The binder, a nanobody, covered a surface of a Streptomyces NIPSNAP family protein where β-strands lay beside helices and hydrophobic side chains mixed with charged ones.

Target sequence: MITCVIDYTIDPAKIDAFEEFARRWIDLVNRHGGTHHGYYLPGEGASDKALALFSFPDLASYERYRMLFGQDPEFIAADAVRDDSSCVIRYERTFMRPLLPSDPQDSR

Starting binder: EVQLVESGGGLVQPGGSLRLSCAASGRTSGVEYMGWYRQAPGKGRELVAGILLNLDEKGYADSVKGRFTISRDNAKNTLYLQMNSLRPEDTAVYYCAFFSNEIYDGNGGDKEYWGQGTLVTVSS

Predicted complex (target, then binder):
């Protein structure tokens, strides 16, 4: 399992556009073989920093998802939300090895 | 910025072997993963094999596992694909691709660099 960590610098004046972009991207990752762990938006501290985390079972799964960029209409539409608003100033993507909690027991 | 040149394609009989090379020139800083992709006539482009630089993790399409090996030589900026036990269904144009983790600055999407492709034909 590999985890993709996105460190965003955003325009705080365009947070609504960034949230719309993020909502779309959560759905796209979850539908295309990944598990999205959420976007983390500015709270206390820097007003222009956000974080997103999502995981794929292996590199081949990540590559199938990656191949949809610029091809799939929903990916193109999500990119347009980001690009038309200029809500993202920059980002850096890092692949990390996850160390996750133990499997929780189901409870009713 | 980065230019990629594939070589090593050709005609080979079933069961044969080929080694593809992808030489990169220009600035390769920020490249986070590299891969080999292929496209057969009338089909979409598919992953063959990839490698993540940070994790040193390799991934293979199910159709090539155990037959193909991805490797690289950082000193020569060269990506390799060793293809063994070739089958007629491996016939395709093979492309190498380099993907940068360079900072997005409002220009859209990740930086992708693709070669021109090299044809591999597996037939009697």
């Amino acid at each position: 399992m590999i985890t993709c960590v996105i460190d965003y610098t955003i325009d705080p004046a365009k947070i609504d556009a960034f949230e719309e972009f993020a909502r779309r991207w959560i759905d796209l990752v979850n539908r295309h073989g990944g598990t999205h762990h959420g976007y983390y938006l500015p709270g206390e501290g820097a007003s222009d920093k956000a974080l997103a985390l999502f995981s794929f079972p292996d590199l081949a799964s990540y590559e199938r998802y990656r191949m949809l960029f610029g091809q799939d209409p929903e990916f193109i539409a999500a990119d347009a939300v980001r690009d038309d608003s200029s809500c993202v100033i920059r980002y850096e993507r890092t692949f990390m090895r996850p160390l996750l909690p133990s499997d929780p027991q189901d409870s009713r | 910025e980065v230019q990629l040149v594939e070589s090593g394609g050709g005609l080979v009989q079933p069961g044969g072997s080929l080694r593809l090379s992808c030489a990169a020139s220009g600035r390769t800083s920020g490249v986070e993963y590299m891969g080999w992709y292929r496209q057969a006539p009338g089909k979409g482009r598919e992953l063959v094999a990839g490698i993540l630089l940070n994790l040193d993790e390799k991934g293979y399409a199910d159709s090539v596992k155990g037959r193909f090996t991805i490797s690289r030589d950082n000193a020569k900026n060269t990506l390799y694909l060793q293809m063994n036990s070739l089958r007629p269904e491996d016939t395709a144009v093979y492309y190498c691709a380099f993907f940068s983790n360079e900072i997005y600055d409002g220009n859209g999407g990740d930086k992708e660099y693709w070669g021109q492709g090299t044809l591999v034909t597996v037939s009697s």

All structures and binding changes came from a model's predictions, not from measurement. Each mutant was made from and compared with the reference, the best design up to that point. Numbering is sequential along each chain and follows no antibody scheme. Residues belong to the binder unless labelled as the target's.

## Mutant 1

Changing Y to E at position 104 and G to L at position 106 produced predicted binding comparable to that of the starting design, which was retained. In CDR3, Y104 had rested against target R82, V88 and Y91 and hydrogen-bonded to target D83 and the Y91 backbone. Neither new residue held a contact. New CDR1 contacts with target L59 and F95 may have compensated.

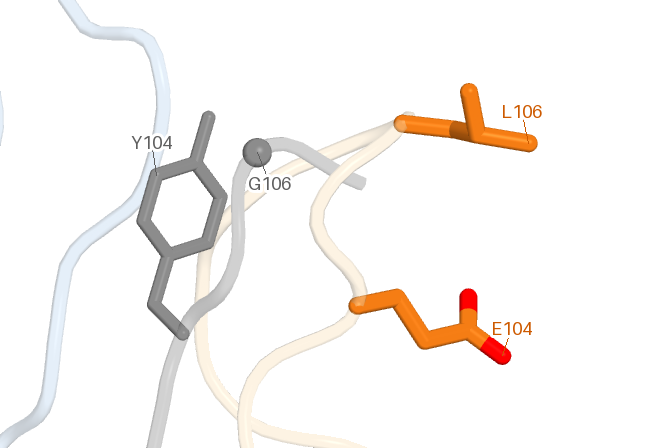
Y to E at position 104 and G to L at position 106, with the old binder overlaid on the new pose (old side chains gray, new orange, and target residues, here too distant to draw, blue). Only one of the repeated predictions is pictured each time, with dashes for its possible hydrogen bonds; the discussion ignores those that don't recur across predictions.

## Mutant 2

According to the model, E to W at position 32, L to Y at position 52 and S to Q at position 100 probably lowered affinity. E32 had formed a salt bridge with target R93, and L52 had nestled against target I2, L59 and F95. Lost charge pairing or crowding may have mattered, but the mutant could not be placed reliably and was dropped.

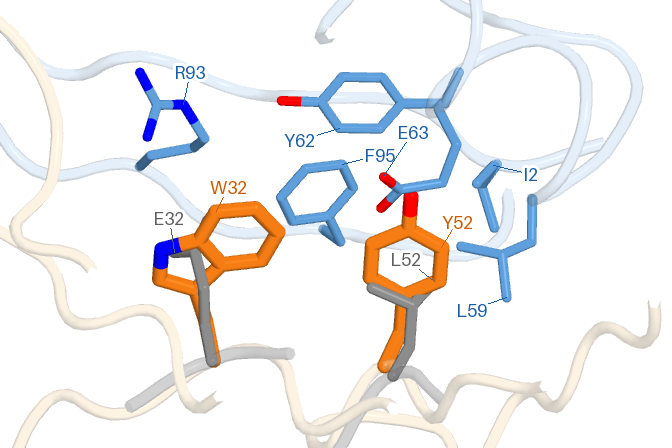
L to Y at position 52 and E to W at position 32, with target I2, L59, R93 and F95.

## Mutant 3

The mutant with Y to R at position 33, E to Y at position 57 and D to E at position 110 was expected to bind far more tightly, and became the reference. In CDR1, R33 traded packing against target Y62 and E63 for a salt bridge to that glutamate. It still touched target F95, though it lay near the like charges of target R66 and R93.

In CDR2, where E57 had only grazed the surface, Y57 lay against hydrophobic target I2 and L59 and hydrogen-bonded to the latter's backbone. In CDR3, the longer E110 gave up a hydrogen bond to target Y91 but paired with target R66 as well as R93. Any of the three mutations could have contributed.

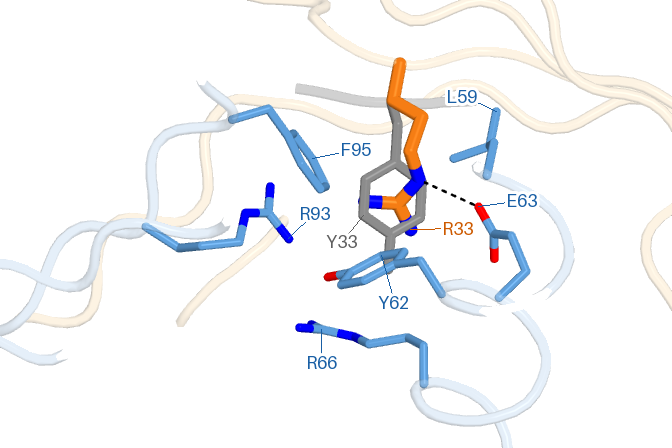
Y to R at position 33, with target Y62, E63, R66, R93 and F95.

## Mutant 4

L to V at position 53 looked neutral in the prediction and was not kept. Neither side chain at this CDR2 position consistently touched the target, which probably explained the tolerance.

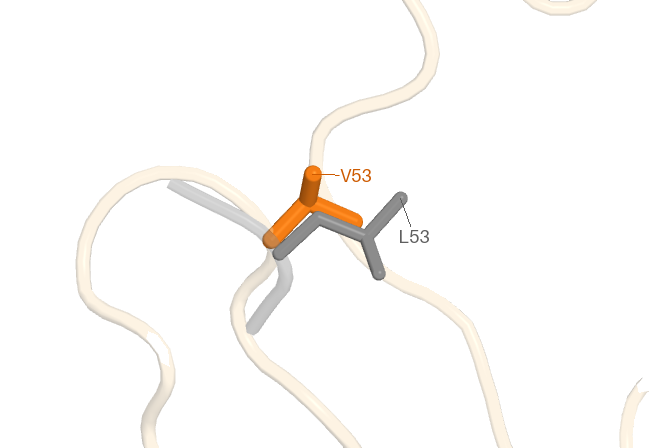
L to V at position 53, with no target residue near enough to draw.

## Mutant 5

For L to D at position 52 with D to L at position 105, the computed verdict was greatly reduced binding, and the reference stood. No dependable binding mode emerged. D105 had only brushed target I89, so the likelier cause was placing a carboxylate against hydrophobic target I2, L59 and F95.

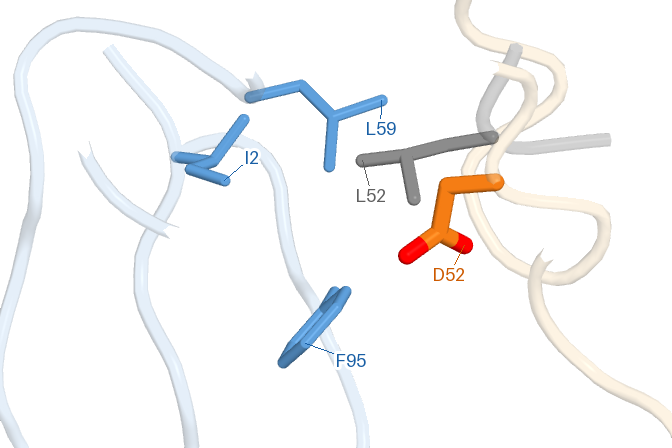
L to D at position 52, with target I2, L59 and F95.

## Mutant 6

R to Y at position 33, L to S at position 52 and Y to E at position 57 left a binder predicted to be much looser than the reference. Its placement was uncertain, and it was discarded. The mutations removed the arginine paired with target E63 and side chains covering target I2 and L59, plausibly weakening charged and hydrophobic contacts together.

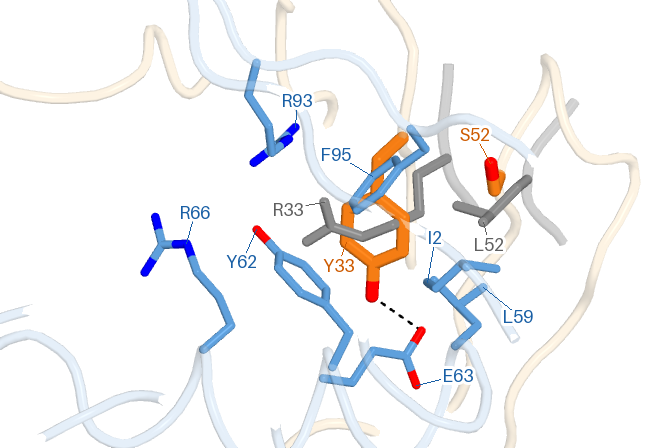
R to Y at position 33 and L to S at position 52, with target I2, L59, E63 and F95.

## Mutant 7

Changing N to K at position 101 produced tighter predicted binding, and the mutant became the reference. N101 in CDR3 had lacked a lasting contact. The lysine lay along target E92, formed a salt bridge with it and hydrogen-bonded to target T94. Its length and positive charge apparently suited this stretch of strand.

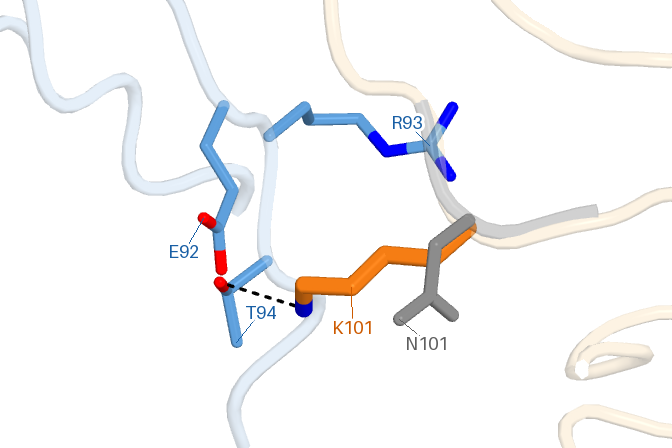
N to K at position 101, with target E92, R93 and T94.

## Mutant 8

In the model, E to D at both positions 102 and 112 probably lowered affinity, so neither was kept. E102 had formed salt bridges with target R66 and R93. The shorter aspartate still held target Y91 and R93 but no longer reached R66, and K101 lost its hydrogen bond to target T94. Position 112 had no stable contact before or after, making position 102 the likelier cause.

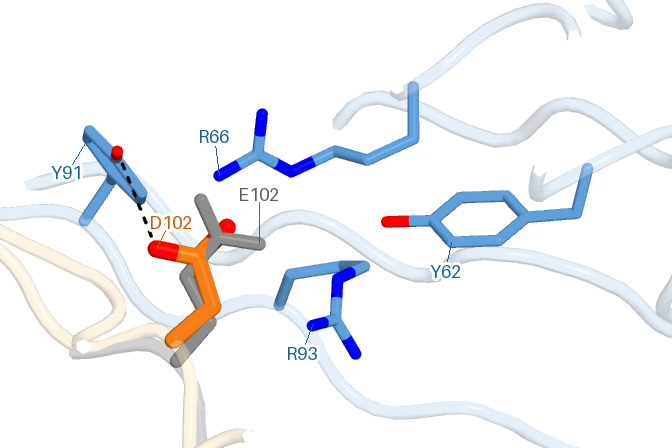
E to D at position 102, with target Y62, R66, Y91 and R93.

## Mutant 9

The mutant with L to I at position 55, K to R at position 101 and I to V at position 103 was expected to bind much like the reference, which stayed. I55 added target R97 to existing packing against target F95 and M96. R101 kept the salt bridge to target E92 but lost the packing there and the bond to target T94. V103, like the isoleucine, touched target E92. Gains and losses may have cancelled.

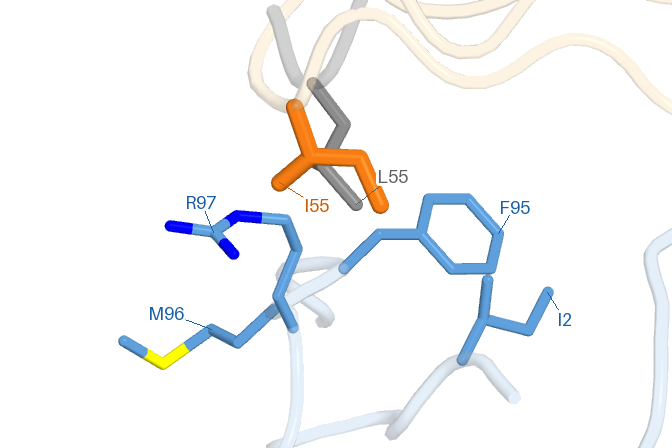
L to I at position 55, with target I2, F95, M96 and R97.

## Mutant 10

Y to S at position 104 looked like a large step backward in predicted binding and was rejected. Serine preserved the backbone hydrogen bond and packing with target Y91 but lost target V88 and R90. Backbone pairing thus seemed insufficient without the ring covering the neighbouring surface.

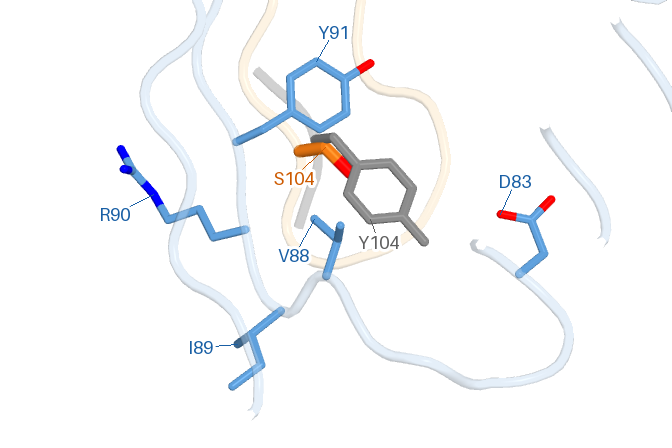
Y to S at position 104, with target D83, V88, R90 and Y91.

## Mutant 11

The computed verdict on Y to P at position 104 was sharply reduced binding, and tyrosine was retained. Proline touched target R90 and Y91 but lost target V88 and the backbone bond to target Y91, consistent with its rigidity and missing amide hydrogen. Nearby E102 lost target R66 and Y91, suggesting a wider disturbance of the loop.

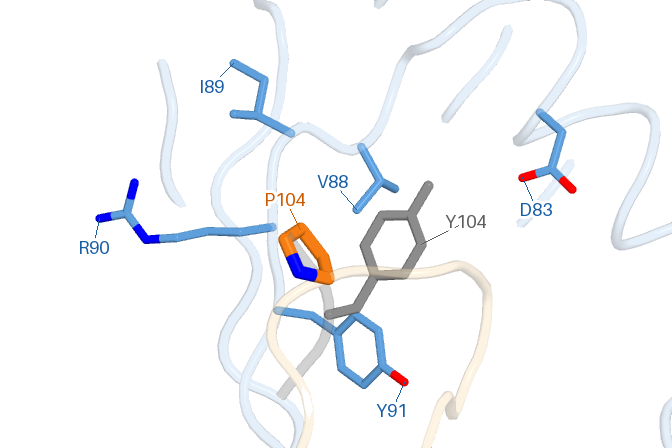
Y to P at position 104, with target D83, V88, R90 and Y91.

## Mutant 12

G to R at position 50, L to I at position 55 and E to Q at position 102 gave a binder modelled as far looser, and the reference remained. No trustworthy complex was obtained. Arginine may have crowded target L59, which G50 had just skimmed, while neutral glutamine could not preserve the salt bridges to target R66 and R93.

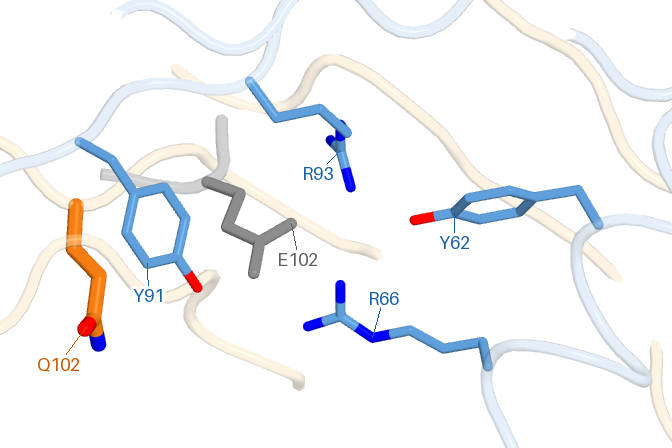
E to Q at position 102, overlaid on the reference pose, with target Y62, R66, Y91 and R93.

## Mutant 13

Changing L to I at position 55 and K to I at position 58 produced tighter predicted binding, and both CDR2 mutations were carried forward. I55 again reached target R97 alongside F95 and M96, while position 58 made no persistent contact in either form. Mutant 9 had gained the same packing without improving, so the contacts did not settle which mutation helped.

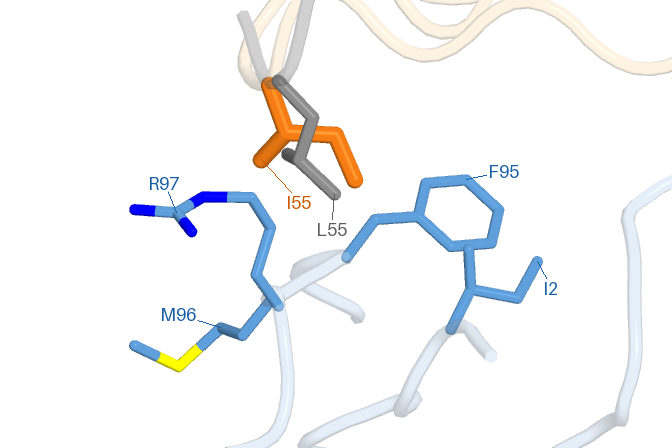
L to I at position 55, with target I2, F95, M96 and R97.

## Mutant 14

By the model's estimate, L to V at position 53 with E to D at positions 102 and 112 probably left affinity unchanged, and the reference stayed. Positions 53 and 112 remained disengaged. D102 lost target R66, and Y104 exchanged target D83 and R90 for I89. Why these losses were tolerated was unclear.

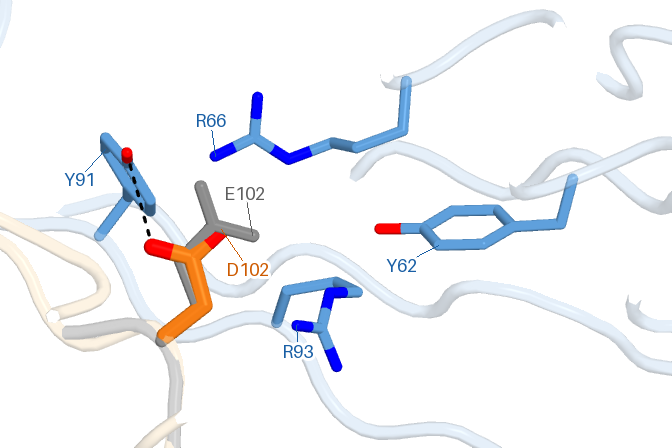
E to D at position 102, with target Y62, R66, Y91 and R93.

## Mutant 15

The mutant with E to D at position 102 and D to M at position 105 was expected to bind far more weakly and was dropped. Position 105 remained peripheral, near target R90. D102 no longer held target R66, Y91 or R93, and both K101 and Y104 lost contacts, suggesting that CDR3 had shifted.

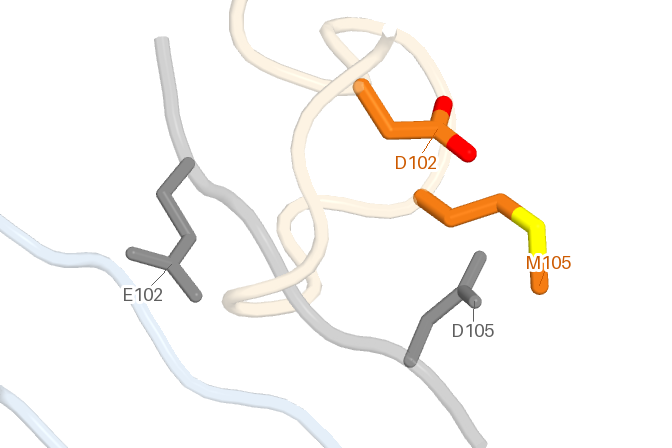
E to D at position 102 and D to M at position 105, with the old binder overlaid on the new pose and no target residue in range.

## Mutant 16

E to D at positions 102 and 112 looked neutral in this prediction and was not adopted. D102 again lost target R66 while holding Y91 and R93, and Y104 lost target D83 and R90. The same pair had fared worse against an earlier reference in mutant 8, a difference the contacts did not clearly explain.

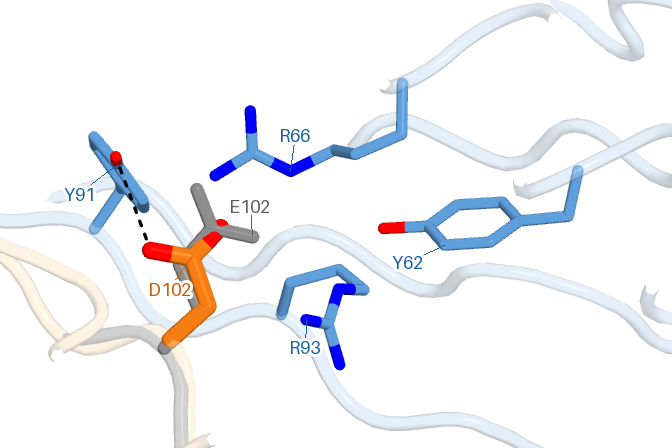
E to D at position 102, with target Y62, R66, Y91 and R93.

## Mutant 17

L to V at position 53, S to E at position 100 and E to D at position 102 yielded a binder predicted to be much looser, and it was rejected. Positions 53 and 100 stayed out of regular contact, while D102 let go of target R66, Y91 and R93. K101 and Y104 also lost contacts. As in mutant 15, a nearby mutation combined with aspartate may have displaced the loop.

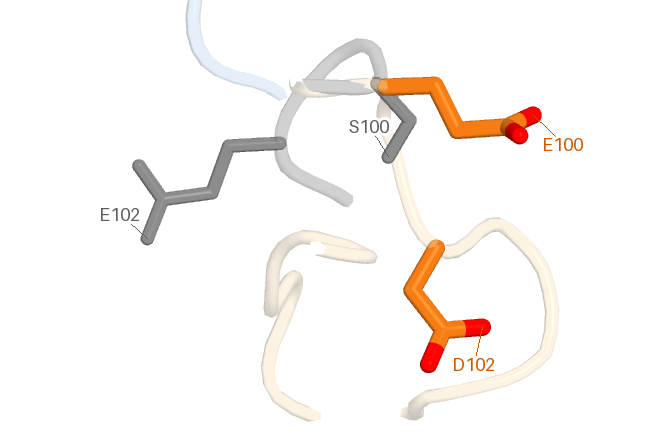
E to D at position 102 and S to E at position 100, with the old binder overlaid on the new pose and no target residue in range.

## Final design

Mutant 13 was the best design, with far stronger predicted binding than the start. It carried the new residues R33, I55, Y57, I58, K101 and E110.

Final binder: EVQLVESGGGLVQPGGSLRLSCAASGRTSGVERMGWYRQAPGKGRELVAGILLNIDYIGYADSVKGRFTISRDNAKNTLYLQMNSLRPEDTAVYYCAFFSKEIYDGNGGEKEYWGQGTLVTVSS

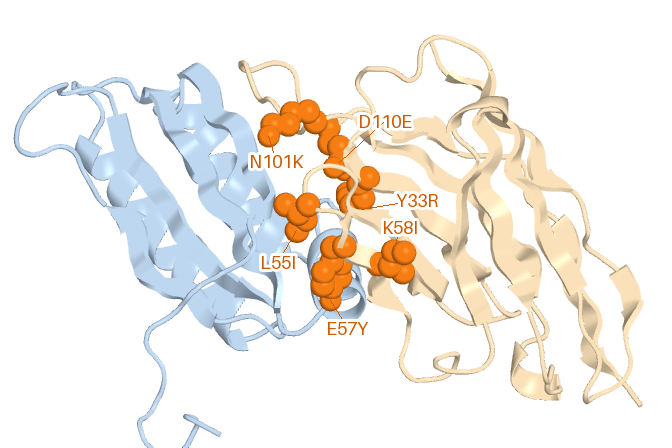
The final complex, with the target pale blue, the binder pale orange and side chains differing from the start as orange spheres.

The predictions favored hydrophobic CDR2 side chains, with L52 and Y57 over target I2 and L59, and I55 along target F95 to R97. Framework Y37 and L47 met the helix around target E63. Charged sites favored complementary partners: R33 for target E63, K101 for target E92, E32 for target R93, and E102 and E110 for target R66 and R93. Of the adopted mutations, only K101 was tested alone. Position 104 favored tyrosine, which combined broad packing with a backbone bond to target Y91, although the starting design had tolerated its loss in a double mutant.

The predictions argued against serine or proline at position 104. On evidence from combined mutations only, they also disfavored polar, charged or bulkier residues at position 52 and loss of charge at position 102, where even aspartate was at best neutral.